Side-chain swaps in a minibinder against an NlpC/P60 family protein

The target is an NlpC/P60 family protein from Burkholderiaceae, or possibly one domain of it.

Target sequence: MNDRIVTRKQFVAEARTWMDTPFKMQGRLKGVGVDCAGLIIETARVLGLTEFDYTAYRRPKGDMMREFADDLMDPIRADEADAADVMLFRWGNHSTHIALLTGPRSVIHAHAPNRKVVEHDLSDDMLRFLERAYHIRGIV

Starting binder sequence: SFQELVERIKSLEEQVKNGEISFNEFDDAVEDALDDLYDSGAYDEYVTIEAMRIEFPFEYDRLLNQ

This is the structural model for those sequences.
Amino acid sequence: MNDRIVTRKQFVAEARTWMDTPFKMQGRLKGVGVDCAGLIIETARVLGLTEFDYTAYRRPKGDMMREFADDLMDPIRADEADAADVMLFRWGNHSTHIALLTGPRSVIHAHAPNRKVVEHDLSDDMLRFLERAYHIRGIV
Amino acid sequence: SFQELVERIKSLEEQVKNGEISFNEFDDAVEDALDDLYDSGAYDEYVTIEAMRIEFPFEYDRLLNQ
Repeated sequence: MNDRIVTRKQFVAEARTWMDTPFKMQGRLKGVGVDCAGLIIETARVLGLTEFDYTAYRRPKGDMMREFADDLMDPIRADEADAADVMLFRWGNHSTHIALLTGPRSVIHAHAPNRKVVEHDLSDDMLRFLERAYHIRGIV
Repeated sequence: SFQELVERIKSLEEQVKNGEISFNEFDDAVEDALDDLYDSGAYDEYVTIEAMRIEFPFEYDRLLNQ
């Protein structure tokens, strides 16, 4: 498929079609339910970037979210992260979260406090919990 | 009951603020509760507790940086 290379703009545009999709652990269906990893996975799948899915993963515990991200993406410096790059946050042994950048200081993510997919500015508070940033393979 | 769980988590948050337990001890305790809620199919309760766990680190971090 000629869609194996995707622009940053194309990836963000597809992710934005998931706006307001309810948060649901292990959800993978637009308009019905999606979790933080699911948003990124399904956006990549729709655009032809990957044939994988972690459907066997149920609830991330410990390092599972980082292992998922490390397996699927290339680590980058946080100060190089831009639209269509990914940020992984950690607050504790198990408390992790993954969000997609829509610009240098903005994110779209499936977010439990808002109970849905939302897009908002990336705060300094959130950045203090940044564990790792990633580039999704195949995005230019 | 679910309300008792919510009050227990709030109590754990206070213990973190007071230095009685660490973030990781809090996070481990909340993770056990989330497992129980998930396994029992109590998904609305699950999302409520997960939201509390995500929000608390920011509250605590803001207190430390005043």

All structures and binding changes described here are computed predictions, not measurements.

The first trial swaps binder Arg53 to Leu and Arg62 to Asn. Arg53 rests on target Ser95, near the like charge of target Arg59, while Arg62 grazes target Asp125. With these swaps, the predicted association deteriorates sharply, and no reliable bound structure emerges. Any relief of charge repulsion appears to be outweighed, though either swap could be responsible. The starting sequence remains the working design.

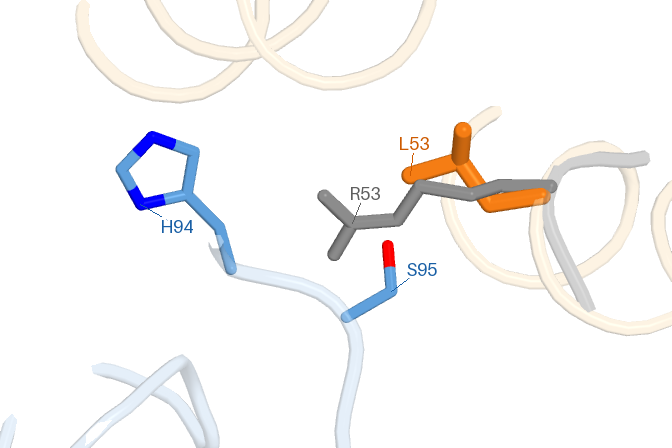
Binder Arg53 to Leu, with the old side chain gray, the new one orange, and target His94 and Ser95 blue. Only one of the repeated predictions is pictured each time, with dashes for its possible hydrogen bonds; the text follows the consensus of the predictions, so the two can differ.

Trial 2 swaps binder Tyr38 to Phe. The tyrosine lies against target Met25 and Arg59 and hydrogen bonds to target Gln26. Scoring suggests essentially unchanged binding. Phe loses the hydrogen bond but touches the same residues, so the ring probably matters more than the hydroxyl. The swap is not kept.

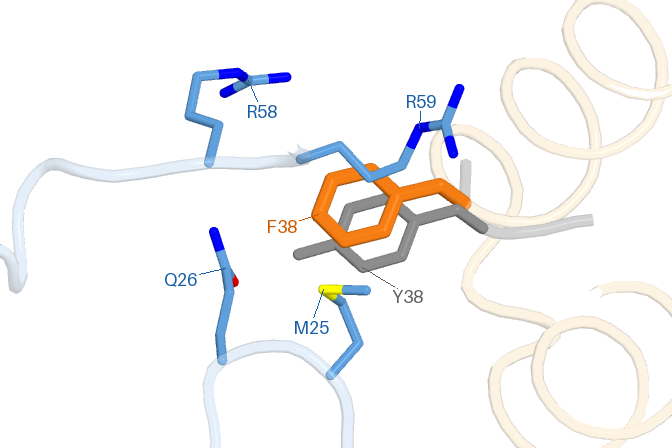
Binder Tyr38 to Phe beside target Met25, Gln26, Arg58 and Arg59.

Trial 3 swaps binder Tyr43, which has no steady target contact, to Asn. If this swap is applied, binding is predicted to go up. Asn43 sits against target Lys24 and hydrogen bonds to the backbone of target Met25. A short amide seems to suit the edge of this loop better than a bulky ring. Asn43 joins the working design.

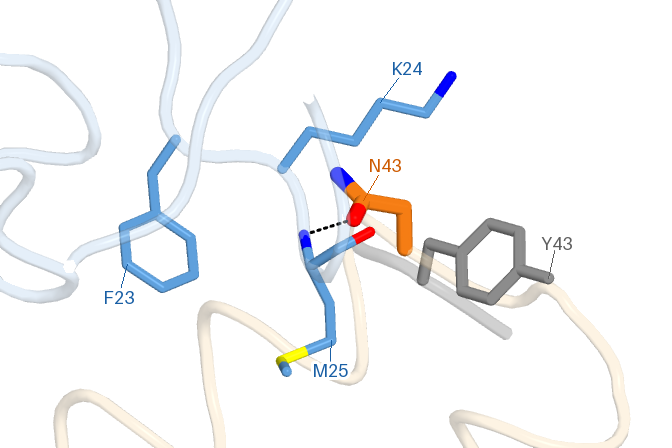
Binder Tyr43 to Asn beside target Phe23, Lys24 and Met25.

Trial 4 swaps binder Arg53, which touches target Ser95 near target Arg59, to Lys. Against the working design, the computed outcome is strongly negative for binding, and the binder cannot be placed with confidence. Lys keeps the charge, and neither it nor the earlier Leu offers arginine's reach or flat guanidinium group, so those features may be what counts. Arg53 stays.

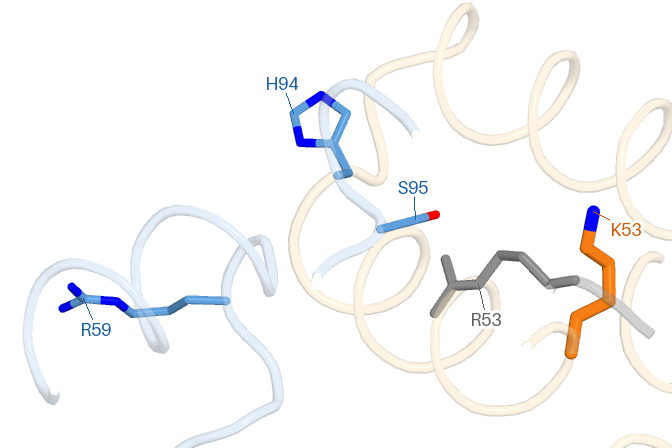
Binder Arg53 to Lys near target Arg59, His94 and Ser95.

Trial 5 swaps binder Asn24 to Asp. The asparagine leans on target Asn93 and hydrogen bonds to its backbone. The swap is predicted to be affinity-neutral. Asp24 only brushes target Gly92 and Asn93, and binder Asp28 loses its hydrogen bond to Asn93, while binder Ile54 gains contact with target Trp91. These changes may offset each other, or each may matter little. Asn24 stays.

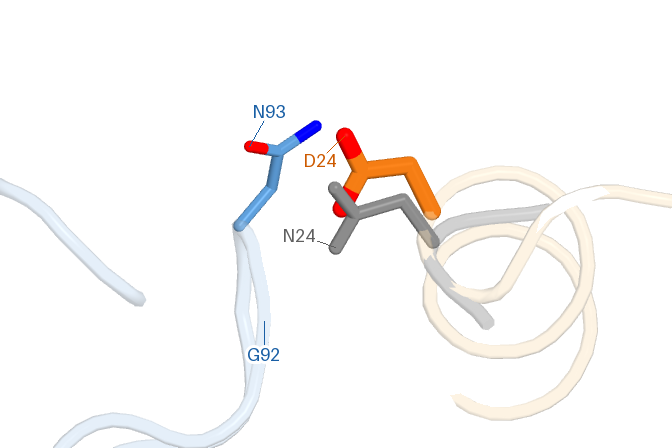
Binder Asn24 to Asp next to target Gly92 and Asn93.

Trial 6 swaps binder Pro57, in helix 3 against target Trp91 and Phe129, to Leu. With this swap, the modelled association seems to hold. Leu meets the same rings, apparently as one adequate nonpolar group replacing another. Binder Glu50 and Ile54 gain contacts with target Ser95 and Trp91 respectively, but binder Phe23 and Asn24 lose contacts along that same loop. The working design is unchanged.

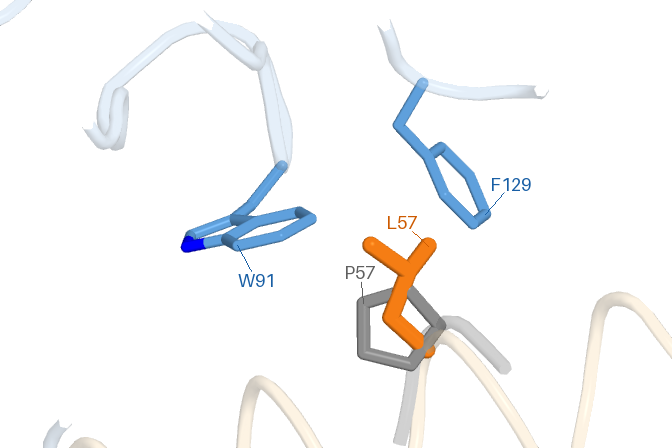
Binder Pro57 to Leu beside target Trp91 and Phe129.

Trial 7 swaps binder Glu31 to Gln and Glu55 to Ser. Glu31 makes a salt bridge and a backbone hydrogen bond with target Arg59 and touches target Lys61 and His94; Glu55 lies on target Pro113. Scoring suggests far poorer binding, with no dependable model of the complex. Removing the salt bridge, reducing the negative charge or shortening the side chain over Pro113 could each contribute. Neither swap is kept.

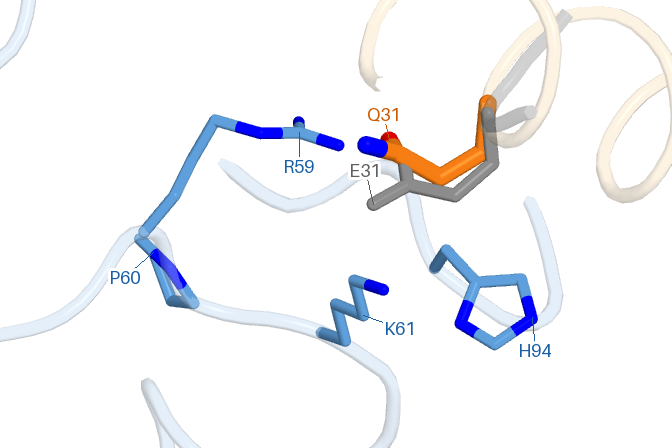
Binder Glu31 to Gln, overlaid on the earlier design's pose, near target Arg59, Lys61 and His94.

Trial 8 swaps binder Phe58 to Asn. The ring nestles among target Trp91, Asp125, Met126 and Phe129. If it is replaced this way, binding is expected to fall steeply. No convincing bound arrangement is found, likely because a small polar amide cannot cover this mostly hydrophobic patch. Phe58 stays.

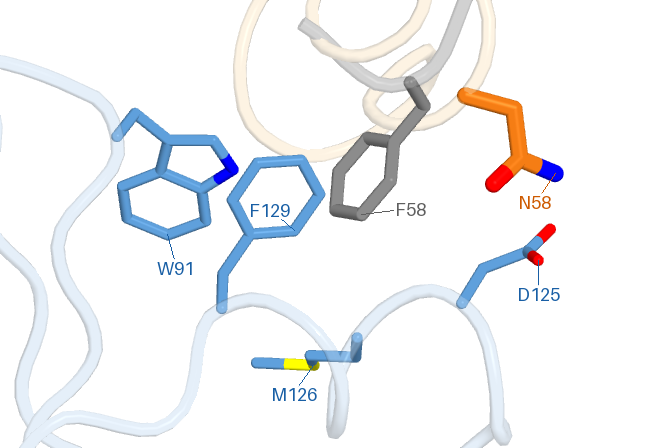
Binder Phe58 to Asn, overlaid on the earlier pose, among target Trp91, Asp125, Met126 and Phe129.

Trial 9 swaps binder Tyr46 to Glu and Glu55 to Val. Tyr46 presses against target Met25 and Arg59 and hydrogen bonds to the latter, while Glu55 touches target Pro113. The computed outcome is strongly negative for binding, and the binder's placement is uncertain. Glu could in principle pair with Arg59 but probably cannot replace the ring's packing. The change at 55 may also contribute, and both swaps are dropped.

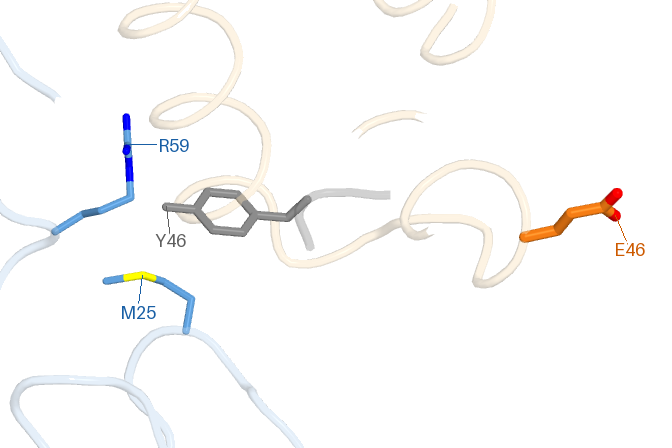
Binder Tyr46 to Glu, overlaid on the earlier pose, beside target Met25 and Arg59.

Trial 10 swaps binder Asp44, which only grazes target Arg115, to Leu. The prediction marks this as strongly affinity-reducing and gives no trustworthy complex. So faint a contact does not explain the result; the aspartate might provide longer-range attraction or stabilize its own helix. Asp44 stays.

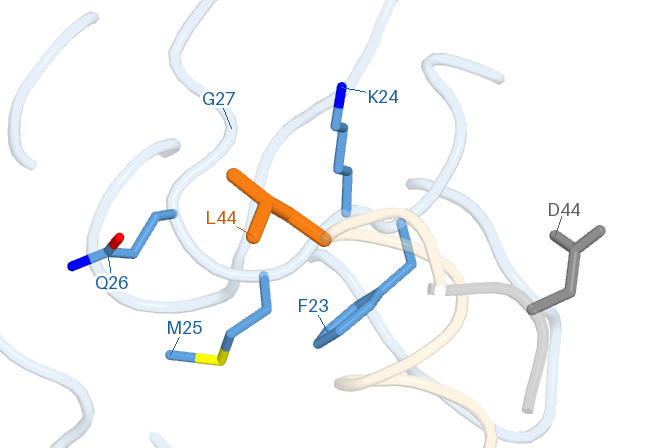
Binder Asp44 to Leu, overlaid on the earlier pose, near target Phe23 through Gly27.

Trial 11 swaps binder Glu31 to Gln and Pro57 to Leu. Glu31 pairs with target Arg59 and touches target Lys61 and His94, and Pro57 meets target Trp91 and Phe129. With both swaps, the predicted association holds about level. Gln31 retains only the His94 contact, while Leu57 and the surrounding shifts look as they do in trial 6. This salt bridge thus seems dispensable, which points to Glu55 to Ser, alone or in combination, as the trouble in trial 7. The working design is unchanged.

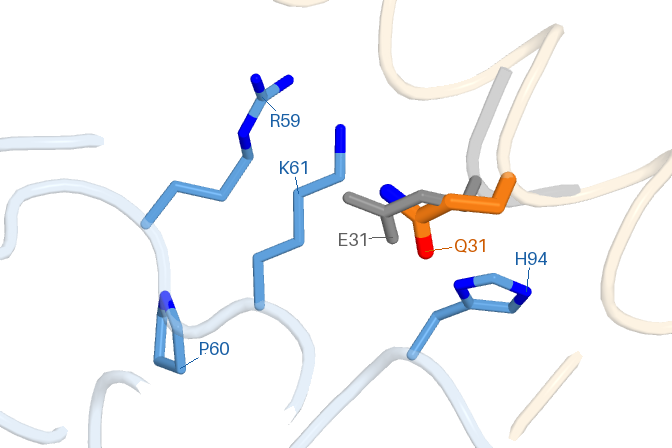
Binder Glu31 to Gln near target Arg59, Pro60, Lys61 and His94.

Trial 12 swaps binder Asp35, which forms salt bridges from helix 2 to target Arg59 and Lys61, to Trp. Scoring suggests much poorer binding, and no clear binding mode emerges. The large neutral indole gives up the charge pairing and may also crowd this basic loop. Asp35 stays.

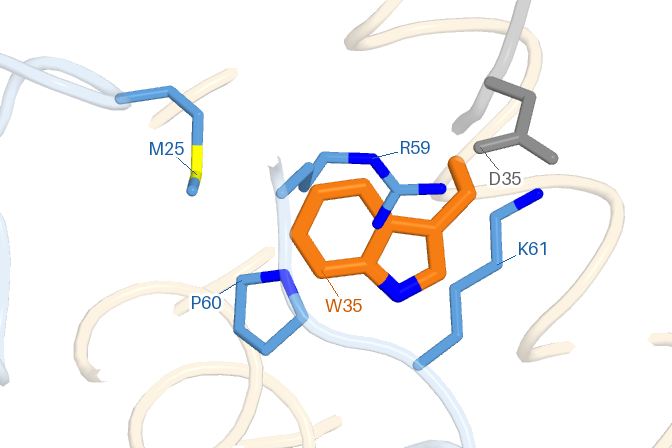
Binder Asp35 to Trp, overlaid on the earlier pose, near target Met25, Arg59 and Lys61.

Trial 13 swaps binder Phe23 to Trp and Glu31 to Lys. Binder Phe23 rests on target Trp91 and Gly92, and Glu31 pairs with target Arg59 beside target Lys61. If both swaps are made, predicted binding drops sharply, leaving no reliable structure to inspect. Lys would plausibly be repelled by these basic residues where neutral Gln is not, but the larger ring at 23 could also be at fault. Neither is kept.

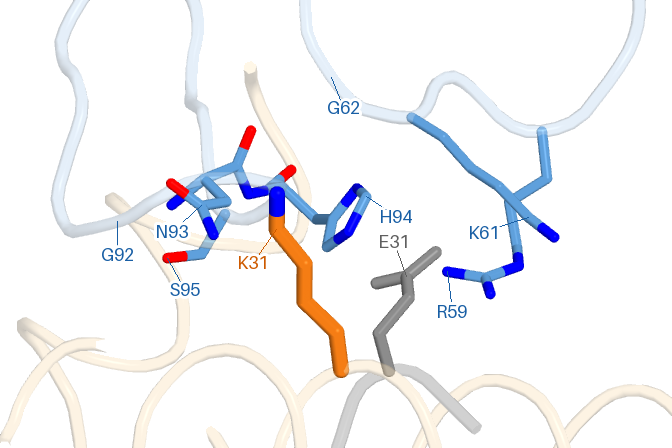
Binder Glu31 to Lys, overlaid on the earlier pose, near target Arg59, Lys61 and His94.

Trial 14 swaps binder Tyr38 to Phe and Pro57 to Val. Tyr38 contacts target Met25, Gln26 and Arg59, with a hydrogen bond to Gln26, and Pro57 lies on target Trp91 and Phe129. Compared with the working design, the computed outcome is positive for binding. Both new residues keep the same neighbours, and binder Phe23 and Asp27 lose some contact around target Gly92 and Asn93, so the contacts do not explain the gain. Compact, branched Val may fit the aromatic patch better than Pro or Leu. However, Val is untested alone, and the neutral result for Phe38 predates Asn43, so the credit belongs to the pair. Both join the working design.

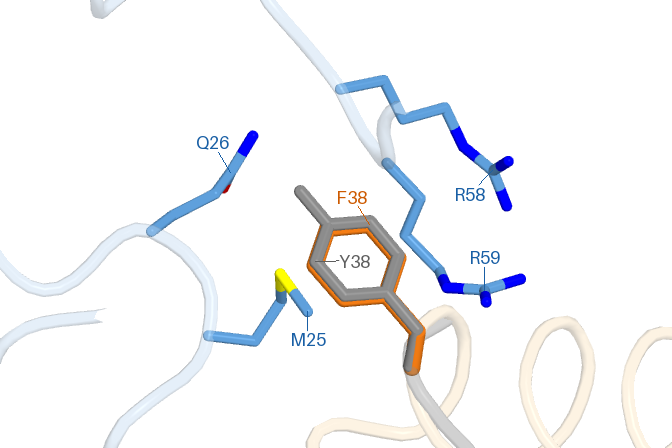
Binder Tyr38 to Phe with target Met25, Gln26, Arg58 and Arg59.

Trial 15 swaps binder Phe23 to Met and Asn43 back to Tyr. Binder Phe23 touches target Trp91, and Asn43 engages target Lys24 and the Met25 backbone. The pair is predicted to be affinity-reducing. Neither new residue makes steady contact, binder Asn24 leaves target Asn93, and binder Asp27 shifts along the same loop. Losing Asn43 probably contributes, given trial 3, though Met23 may add to the cost. Both swaps are dropped.

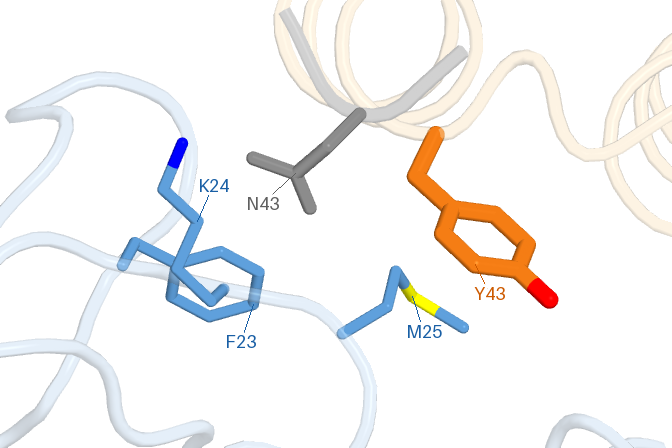
Binder Asn43 to Tyr beside target Phe23, Lys24 and Met25.

Trial 16 swaps binder Ala51 to Pro and Asn65 to Asp. Ala51 fits against target Ala112 and Pro113, and Asn65 just reaches target Arg128. With these swaps, the modelled association seems to deteriorate. Asp65 gains a salt bridge to Arg128, but Pro51 loses Ala112 and binder Phe23 leaves target Trp91. Proline lacks the backbone NH needed within a helix and may distort helix 3, although its effect is not isolated. Neither swap is kept.

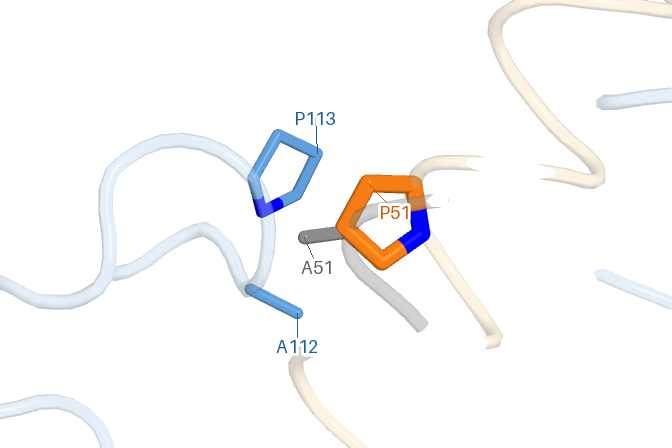
Binder Ala51 to Pro next to target Ala112 and Pro113.

Trial 17 swaps binder Asp27 to Glu and Asn65 to Glu. Asp27 hydrogen bonds to target Ser95, and Asn65 brushes target Arg128. Scoring suggests little change in binding. Glu27 lies along target Gly92 and Asn93 and bonds to the backbone of target Asn93 and His94, while Glu65 forms a salt bridge with Arg128. Binder Phe23 again leaves target Trp91, which may cancel what the new polar contacts add. The working design is unchanged.

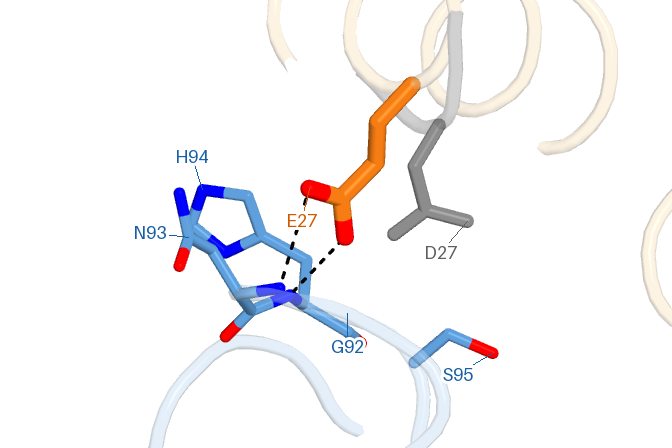
Binder Asp27 to Glu beside target Gly92, Asn93, His94 and Ser95.

Trial 18 swaps binder Glu50, which rests on target Ala112, to Tyr. If this swap is applied, binding is expected to go down. The ring keeps Ala112 and adds target Phe23 and Met25, and binder Asp27 gains contacts, but the binder's own Phe23 and Asn24 lose contacts with target Trp91 and Asn93 respectively. The extra bulk may shift the binder enough to outweigh the local gain. Glu50 stays.

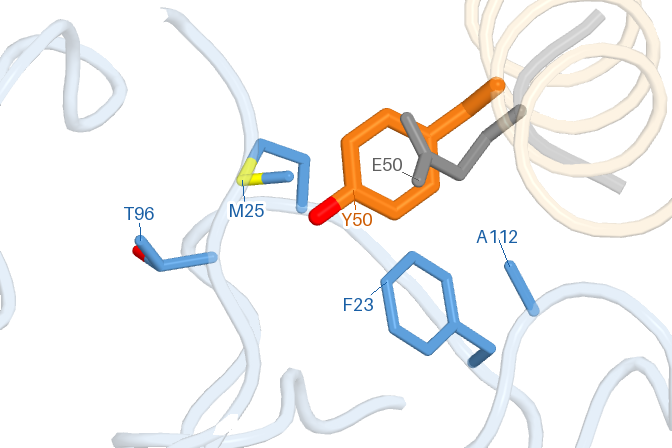
Binder Glu50 to Tyr among target Phe23, Met25, Thr96 and Ala112.

The best design overall carries Tyr38 to Phe, Tyr43 to Asn and Pro57 to Val. It is predicted to bind far better than the start, and its interface is modelled with confidence.

Final binder sequence: SFQELVERIKSLEEQVKNGEISFNEFDDAVEDALDDLFDSGANDEYVTIEAMRIEFVFEYDRLLNQ

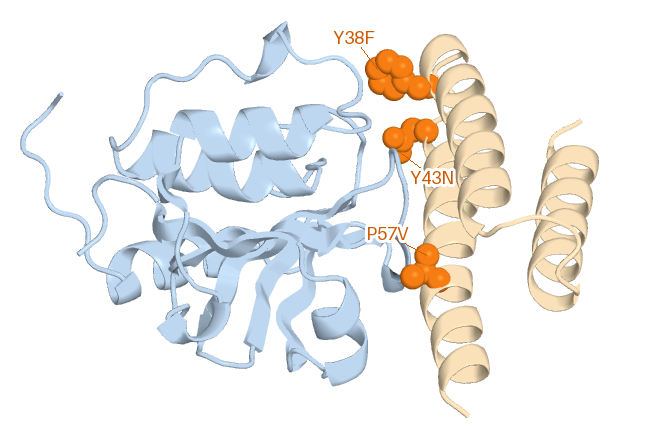
The whole final complex, with the target pale blue, the binder pale orange, and side chains that differ from the start as orange spheres.

The predictions favor nonpolar cover for the target patch around Trp91 and Phe129, with Phe at binder position 58 and, alongside Phe38, Val at 57. They favor aromatic rings at binder 38 and 46 against target Met25 and Arg59, and a short amide at 43 to reach the Met25 backbone. Facing target Arg59 and Lys61, they favor Asp at binder 35, while 31 tolerates Glu or neutral Gln. Binder Arg53 and Asp44 appear more important than their contacts suggest.

The predictions disfavor Asn at binder 58, Lys at 53, Leu at 44 and bulky rings at 35 or 50. On the weaker evidence of paired swaps, they also disfavor a positive charge at 31, Glu at 46, Pro at 51, and replacing Glu55 or the binder's Phe23. Added salt bridges to target Arg128 and rearranged hydrogen bonds around target Asn93 bring no predicted net gain in the combinations tried.